# Substitutions in a minibinder against Gp107

The target is Gp107, or possibly one domain of it: MLLLLLSHFVGDYTFQTEYMALNKGKDNYILAAHVATWTYVIYMMAHFLGLHVSEELLVFVLFIPHYVMDYIKARNNLWCKKVSPKLALTIDQSFHFLQIIVFYMIAR

The starting design was a 63-residue minibinder: SHRERLLRFGAIVRFLQLPVLLQYAEEYYRAGRGPRPSYERDVARVRAFLAFHDAADRYVRAQ

Modelled complex:
């Protein structure tokens, strides 16, 4: 579990360039590239740990929910405009933490 | 197989990185500016990802 959380931070922060971070809200391709990178890092960690990963887990638990969350945060900012940047980050990271928990419970 | 899926997904992700880099180069060229302070950090992150992908690919193929 701890190693999967580490892989989340690697994919979400370490491999996200500043260019991606600034432009993923404006360009769906850049957003897809970021989310695909994140999904790959988690998938690789799960493989290293010997977990059983289905295509459905990758798509419906990891890729789509992350893409949708980031898309809503960046393009439809109704809740982002109503909350502080720190709270928005906390909500976003809590959602991804939940994604990792669900992913692990199914893949184990 | 799980290994084939993982190798294919890694290749797709690497391919997706290239157009992002081209967009960055295009904006840089169009703006006519030299490297921004963040440019070196972005290059370092891309190099880190490429190193990760190379190591991951070698690990999976050795299994």
């Amino acid at each position: 579990m701890l190693l999967l959380l580490l892989s989340h931070f690697v994919g979400d922060y370490t491999f996200q360039t500043e260019y991606m971070a600034l432009n993923k809200g404006k360009d769906n391709y850049i957003l897809a590239a970021h989310v695909a990178t994140w999904t790959y890092v988690i998938y690789m960690m799960a493989h290293f740990l010997g977990l059983h990963v289905s295509e459905e887990l990758l798509v419906f638990v990891l890729f789509i929910p992350h893409y949708v969350m980031d898309y809503i945060k960046a393009r439809n900012n109704l809740w982002c405009k109503k909350v502080s940047p720190k709270l928005a980050l906390t909500i976003d990271q809590s959602f991804h933490f939940l994604q990792i928990i669900v992913f692990y419970m199914i893949a184990r | 197989s799980h290994r084939e899926r993982l190798l294919r997904f890694g290749a797709i992700v690497r391919f997706l990185q290239l157009p992002v880099l081209l967009q960055y180069a295009e904006e840089y060229y169009r703006a006519g500016r030299g490297p921004r302070p963040s440019y070196e950090r972005d290059v370092a992150r891309v190099r880190a990802f490429l190193a990760f992908h190379d190591a991951a690919d070698r690990y999976v193929r050795a299994q």

All structures and effects on binding described here were predicted by a model, so they are presumably reasonable guesses rather than measurements.

## Trial 1: H53Y

His53, in the binder's second helix, rested against the target's Tyr40. Replacing it with tyrosine left computed binding about the same, and the starting design was kept. The new ring touched the same neighbor and found no others.

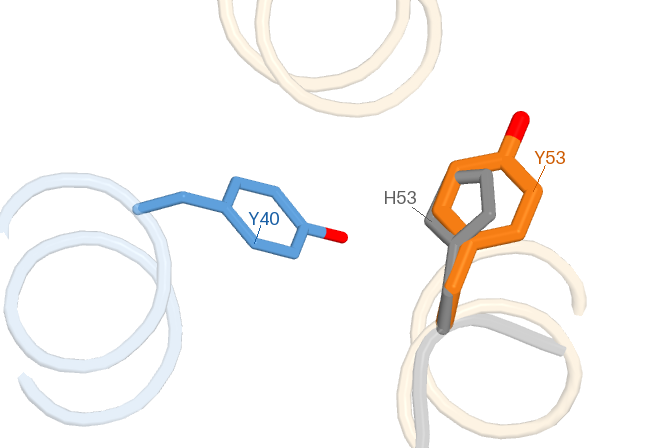
H53Y beside target Tyr40, with the old side chain in gray, the new one in orange and target residues in blue. In every panel, a dashed line is a polar contact in that particular model; the text counts only contacts that most of the models share.

## Trial 2: F52Y/Y59I

In the same helix, Phe52 sat among target Phe15, Tyr40, Val41 and Met44, while Tyr59 lay against Met44, His47 and Phe48. The pair was predicted to be harmless, but was not adopted. Tyr52 kept the phenylalanine's partners and Ile59 made no consistent contact, which suggests that the packing at 59 was dispensable.

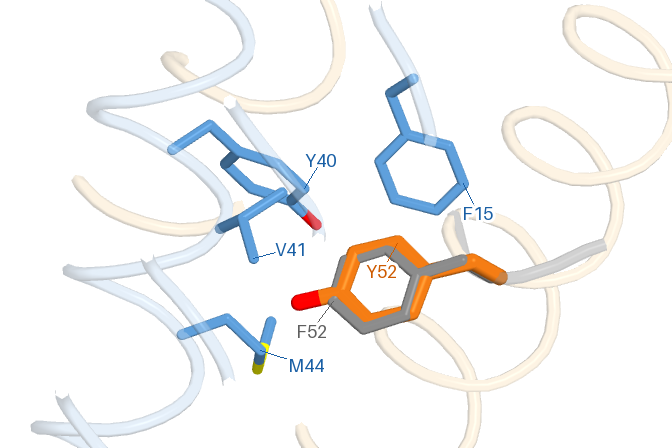
F52Y among target Phe15, Tyr40, Val41 and Met44.

## Trial 3: Y24R

Tyr24, in the binder's first helix, leaned on the target's Tyr19. The arginine variant ranked higher and became the best design so far. Arg24 still touched Tyr19, but also reached target Tyr29 and formed a salt bridge with Asp27. Its long stem and charged tip probably suited this mix of aromatic and acidic neighbors, although contacts shifted elsewhere along the helix too.

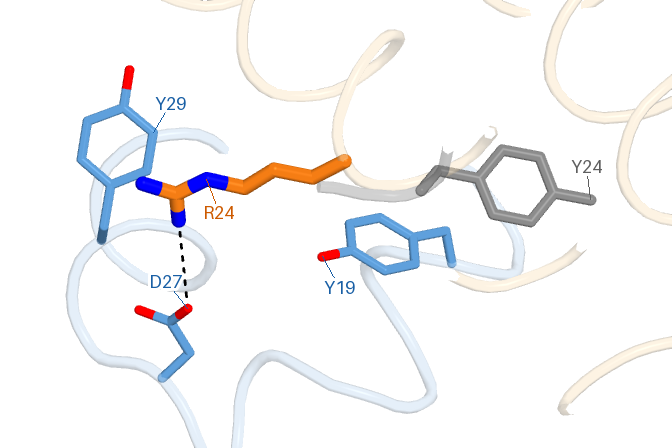
Y24R with target Tyr19, Asp27 and Tyr29.

## Trial 4: Y59W

Tryptophan replaced binder Tyr59, which touched target Met44, His47 and Phe48. Computed binding went down. Trp59 retained Met44 and Phe48 but lost His47. Since isoleucine had shed all these contacts without an evident penalty, that loss is a poor explanation. The bulkier ring may instead have nudged the binder, whose first helix lost contacts gained with Y24R.

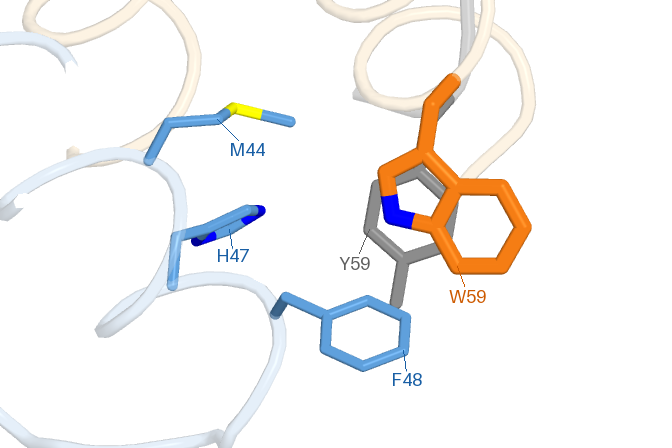
Y59W beside target Met44, His47 and Phe48.

## Trial 5: V13H/D42P

Val13, in the first helix, touched target Ala36 and Thr37. Asp42, in the second, lay against Thr17 and Glu18 and hydrogen-bonded to the backbone of Glu18 and Tyr19. The calculation strongly disfavored the pair and could not place the binder reliably. Histidine may have crowded a snug site, or proline may have disturbed the helix while removing those hydrogen bonds.

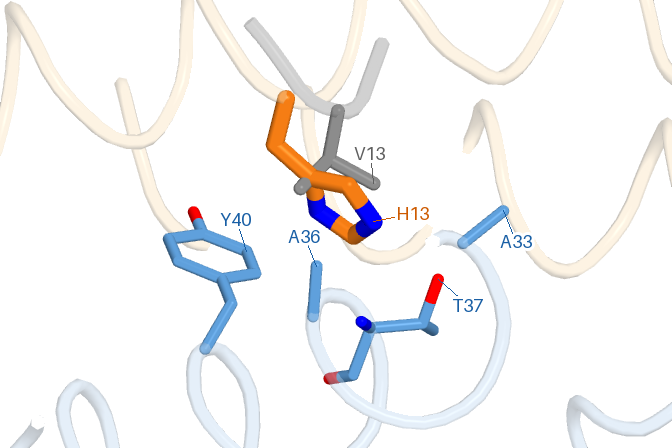
V13H, laid onto the earlier design's pose, near target Ala33, Ala36, Thr37 and Tyr40.

## Trial 6: L21G

Leu21, in the first helix, contacted target Met20, Tyr29, Ile30 and Ala33. With glycine there, the design ranked about level with the best so far, which stayed in place. Gly21 only grazed Thr17, but binder Leu16 now settled against Tyr29 and Ala33, perhaps compensating for the missing side chain.

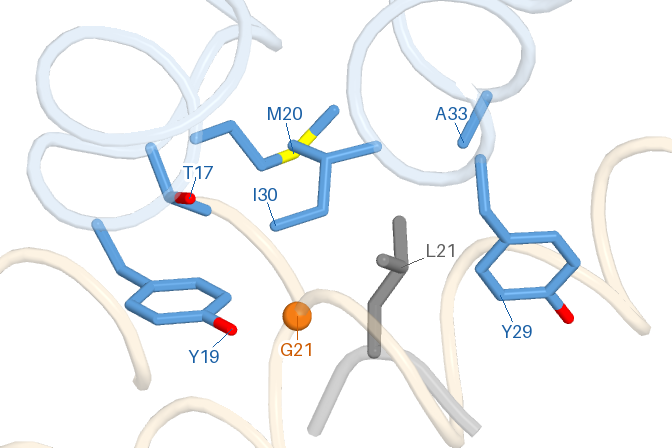
L21G with target residues including Met20, Tyr29, Ile30 and Ala33.

## Trial 7: D42R

This substitution changed only binder Asp42, the hydrogen-bond partner of the target's Glu18 and Tyr19 backbone. The variant was predicted to bind far worse, and its position on the target was uncertain. A positive charge might seem attractive beside Glu18, but that residue begins a helix, where exposed backbone NH groups welcome a carboxylate. Arginine presumably could not take over that role.

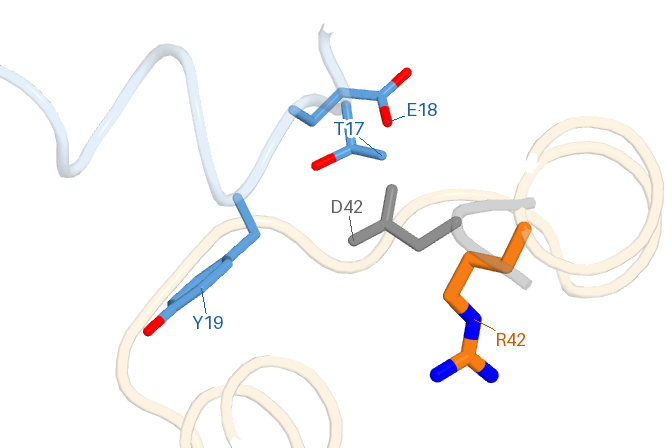
D42R beside target Thr17, Glu18 and Tyr19.

## Trial 8: H2L/V20A

His2, just before the first helix, hydrogen-bonded through its backbone to target Tyr43, and Val20 touched target Tyr29. Computed binding fell sharply, leaving no dependable model of the complex. Leucine has the same backbone groups as histidine, so lost hydrophobic packing at 20 is the more tempting explanation, but neither substitution was tested alone.

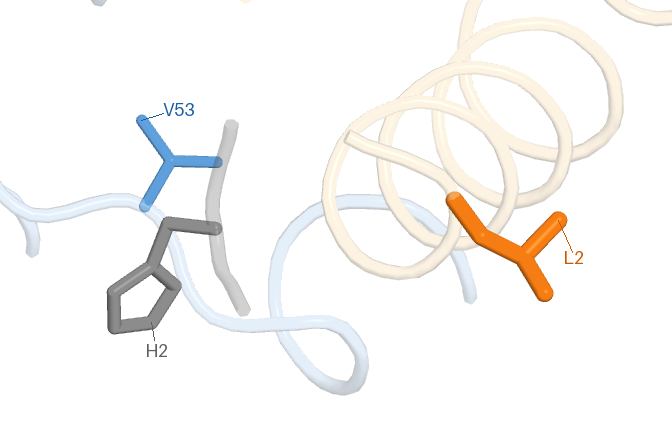
H2L, laid onto the earlier design's pose, near target Val53.

## Trial 9: R45N/A56Y

In the second helix, Arg45 touched target Thr17 and hydrogen-bonded to the backbone of Tyr13 and Thr14, while Ala56 sat against Met44. The double variant ranked far lower. Asn45 kept the bond to Thr14 but not to Tyr13, and Tyr56 added packing and hydrogen bonds around Met44, His47 and Phe48. Binder Val13, however, lost Ala36 and Thr37, so the large ring may have gained its contacts by levering the binder out of position.

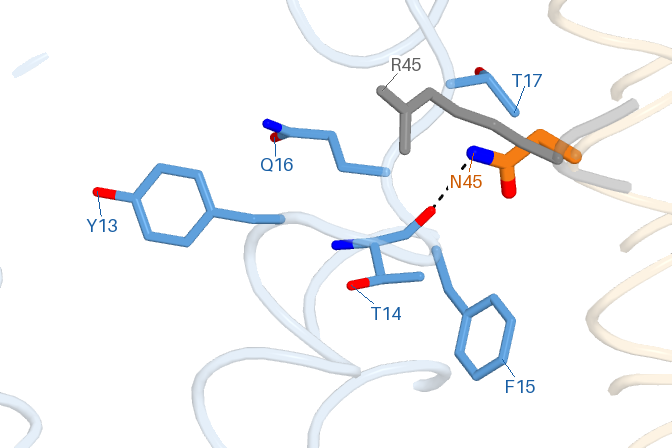
R45N beside the target stretch from Tyr13 to Thr17.

## Trial 10: R5K/G10E

Arg5, early in the first helix, touched target Tyr43, Ser54 and Glu55 and hydrogen-bonded to Tyr43 and the Val53 backbone. Gly10 just brushed target Tyr40. These substitutions were predicted to be very harmful, and no trustworthy arrangement emerged. Lysine keeps the charge but may not reproduce arginine's hydrogen bonds, and glutamate may have been too large and polar beside Tyr40.

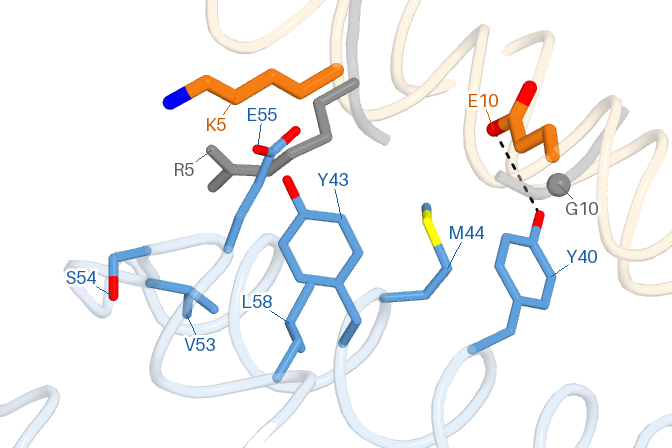
R5K/G10E with target residues including Tyr40, Tyr43, Val53, Ser54 and Glu55.

## Trial 11: F9R/R41D

Phe9, in the first helix, nestled among target Ala36, Thr39, Tyr40 and Tyr43. Arg41, in the second, formed a salt bridge with Glu18. This variant was predicted to bind much worse and could not be placed with confidence. Either substitution could account for that, since one put a charge into a largely hydrophobic site and the other set an acid opposite an acid.

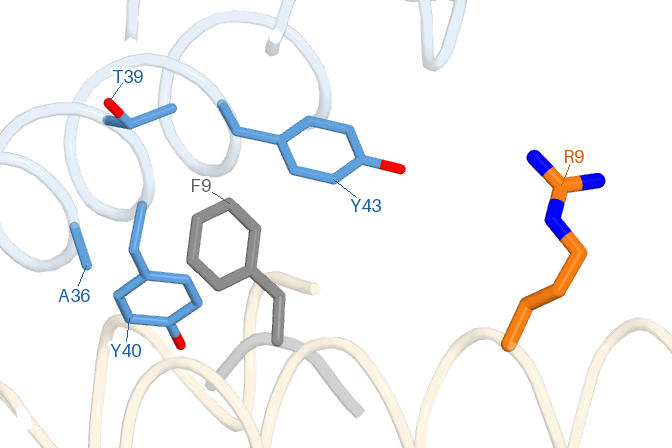
F9R, laid onto the earlier design's pose, among target Ala36, Thr39, Tyr40 and Tyr43.

## Trial 12: L6P/H53V

Binder Leu6 touched target Tyr40, Tyr43, Met44 and His47, and His53 touched Tyr40. The calculation favored this pair, which joined Y24R in the best design so far. Pro6 kept all of leucine's partners except Tyr40, which Val53 still touched. Binder Val13 regained Tyr40, and Gln17 formed hydrogen bonds with target Tyr29 and Ala33. Proline was probably tolerated because it lay near the start of its helix, and the smaller side chains may together have improved the seating.

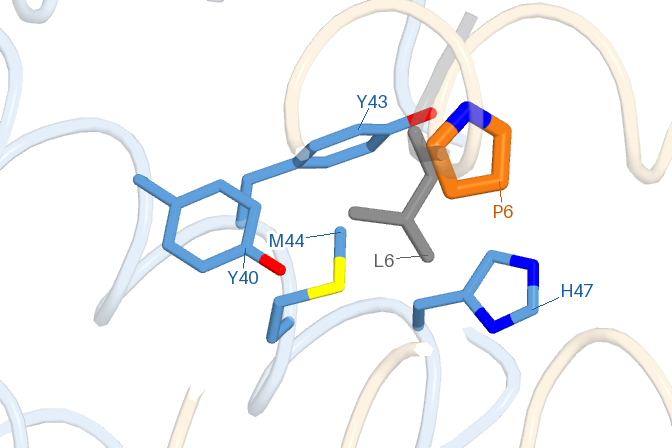
L6P with target Tyr40, Tyr43, Met44 and His47.

## Trial 13: V13D/V53L

The binder's Val13 and Val53 both rested on target Tyr40. Changing them sent computed binding steeply down, with no reliable placement. Position 53 had already accommodated histidine and tyrosine, so the likelier cause was the cost of burying aspartate at 13.

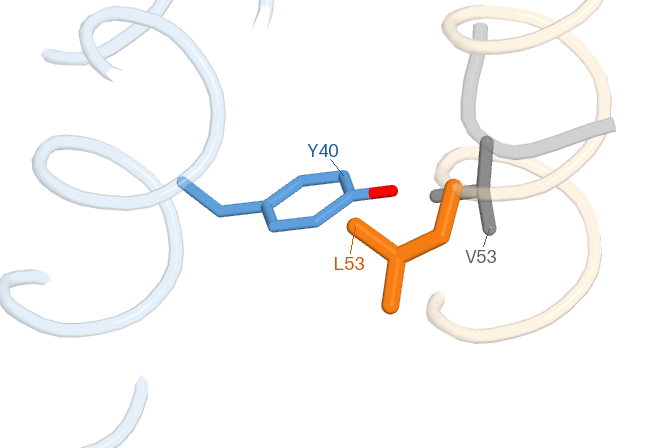
V53L beside target Tyr40.

## Trial 14: D42E

Binder Asp42, still hydrogen-bonded to the backbone of target Glu18 and Tyr19, was lengthened by one methylene group. The variant ranked lower. Glu42 bonded to Thr17 and the Tyr19 backbone but lost the Glu18 backbone. With charge unchanged, this suggests that the site was sensitive to the exact reach of the carboxylate.

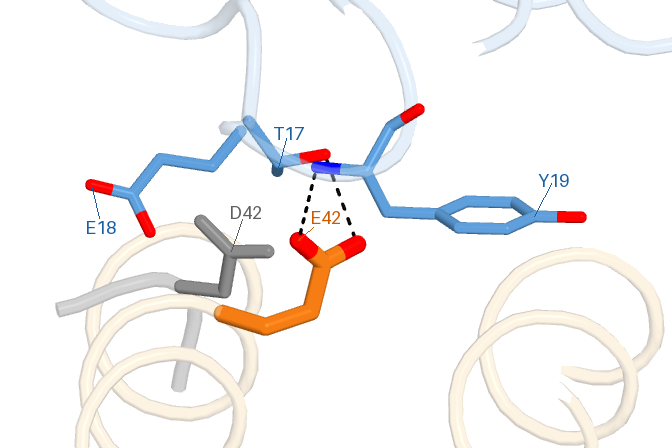
D42E beside target Thr17, Glu18 and Tyr19.

## Trial 15: P6Q/R24M

Binder Pro6 lay against target Tyr43, Met44 and His47, while Arg24 touched Tyr19 and Tyr29 and paired with Asp27. The substitutions were heavily disfavored by the calculation. Gln6 kept proline's neighbors, but Met24 held only Tyr19. Losing the interactions introduced by Y24R plausibly contributed, though a polar side chain at 6 may also have been costly.

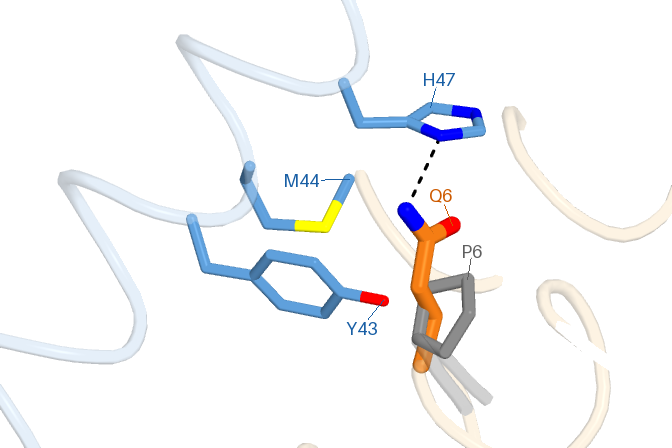
P6Q with target Tyr43, Met44 and His47.

## Trial 16: D42K/Q63T

Binder Asp42 held the backbone of target Glu18 and Tyr19, whereas the terminal Gln63 scarcely reached His47. The pair ranked far lower, and the modelled complex was unreliable. Given the result with arginine alone at 42, lysine was probably the main cause.

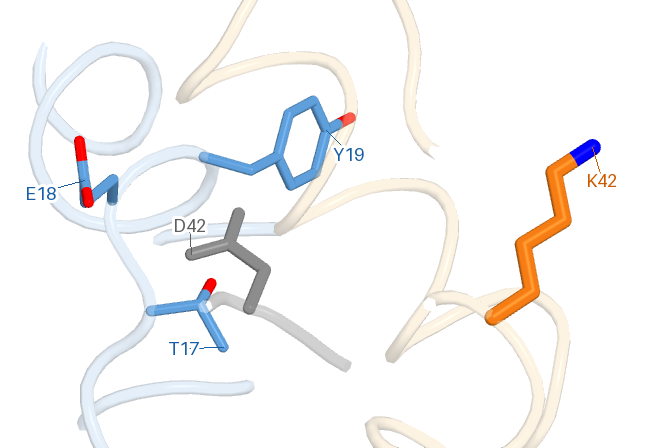
D42K, laid onto the earlier design's pose, beside target Thr17, Glu18 and Tyr19.

## Trial 17: L21S/Y28F

In the first helix, Leu21 now touched target Tyr19 and Met20, and Tyr28 touched Tyr19. Computed binding hardly moved, and the pair was not carried forward. Ser21 made only glancing contacts, while Phe28 kept Tyr19 and added Leu22. Binder Leu16 again settled against target Tyr29 and Ala33, perhaps offsetting the smaller residue at 21.

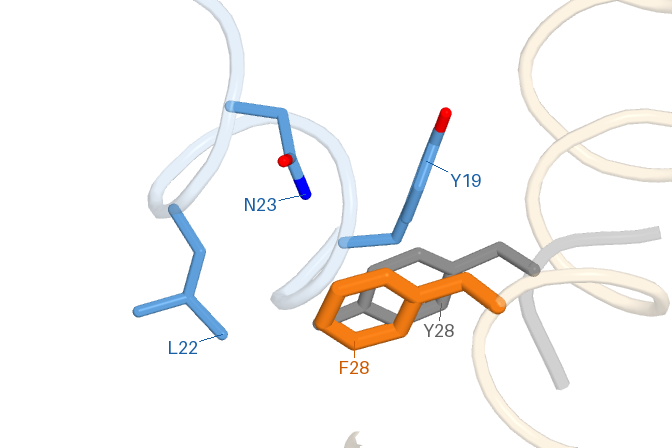
Y28F near target Tyr19, Leu22 and Asn23.

## Trial 18: P6E/V13P

Binder Pro6 touched target Tyr43, Met44 and His47, and Val13 touched Tyr40. This combination was predicted to be severely harmful and gave no credible placement. Glutamate brought a charge to a largely hydrophobic patch, and proline at 13, well inside the helix, could have kinked it. Their effects could not be separated.

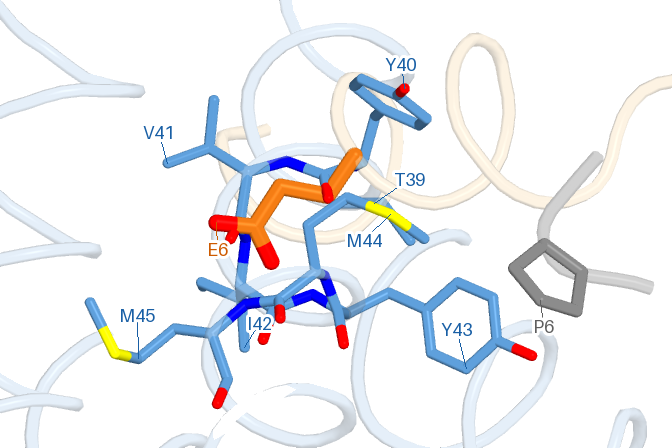
P6E, laid onto the earlier design's pose, near target residues including Tyr40, Tyr43 and Met44.

## Trial 19: P19D/L21A

Pro19, in the first helix, had no consistent target contact, and Leu21 touched target Tyr19 and Met20. Computed binding went up, and both substitutions were kept. Asp19 hydrogen-bonded to target Tyr29, Ala21 retained Met20, and binder Leu16 packed against Tyr29 and Ala33. Shrinking residue 21 had been neutral before, which points toward the new hydrogen bond or the removal of proline, although alanine may have helped too.

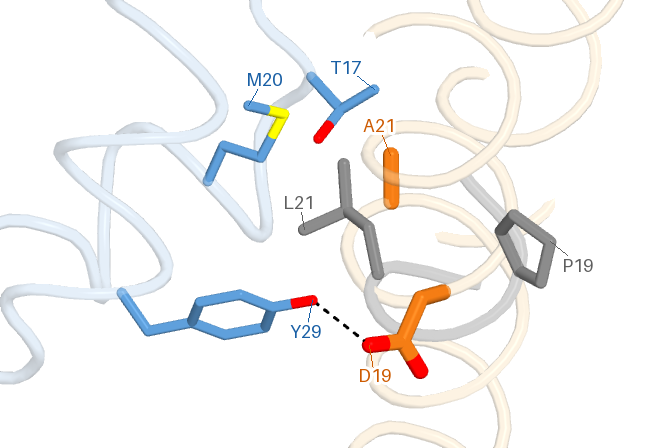
P19D/L21A, with the old binder laid onto the new pose, near target Thr17, Met20 and Tyr29.

## The final design

The best design overall carried L6P/P19D/L21A/Y24R/H53V. It ranked far higher than the start, and its interface was predicted with confidence.

Final sequence: SHRERPLRFGAIVRFLQLDVALQRAEEYYRAGRGPRPSYERDVARVRAFLAFVDAADRYVRAQ

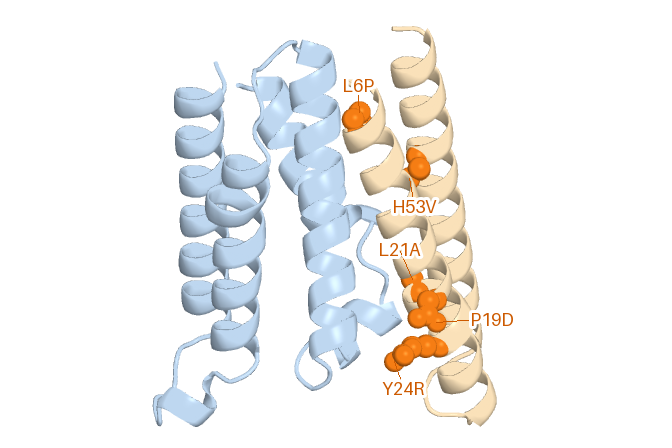
The final complex, with the target in pale blue, the binder in pale orange and side chains that differ from the start as orange spheres.

## What the predictions favor against Gp107

The predictions favored nonpolar side chains along the target helix from Ala36 to Met44: binder Phe9, Phe49 and Phe52 supplied rings, with compact Pro6, Val13, Val53 and Ala56 around them. Leu16 and Val20 covered target Tyr29 and Ala33. Evidence for these positions came from modelled contacts and mostly paired substitutions, so their individual contributions remain uncertain.

The clearest polar preference was for aspartate at binder position 42, facing the backbone of target Glu18 and Tyr19, where even glutamate was disfavored. Arginine was favored at 24, against target Tyr19 and Tyr29, though its salt bridge to Asp27 was not seen in the final model. Binder Arg5, Arg41 and Arg45 also appear worth keeping for their bonds to target Tyr43 and Val53, to Glu18, and to Thr14, respectively. Asp19 offered target Tyr29 a hydrogen-bond partner, and position 21 could be small.

The predictions argue against a positive charge at binder position 42 and tryptophan at 59. More tentatively, they discourage charges at 6, 9, 10 and 13, proline at 13 or 42, and a bulky ring at 56, where extra contacts came with much weaker predicted binding.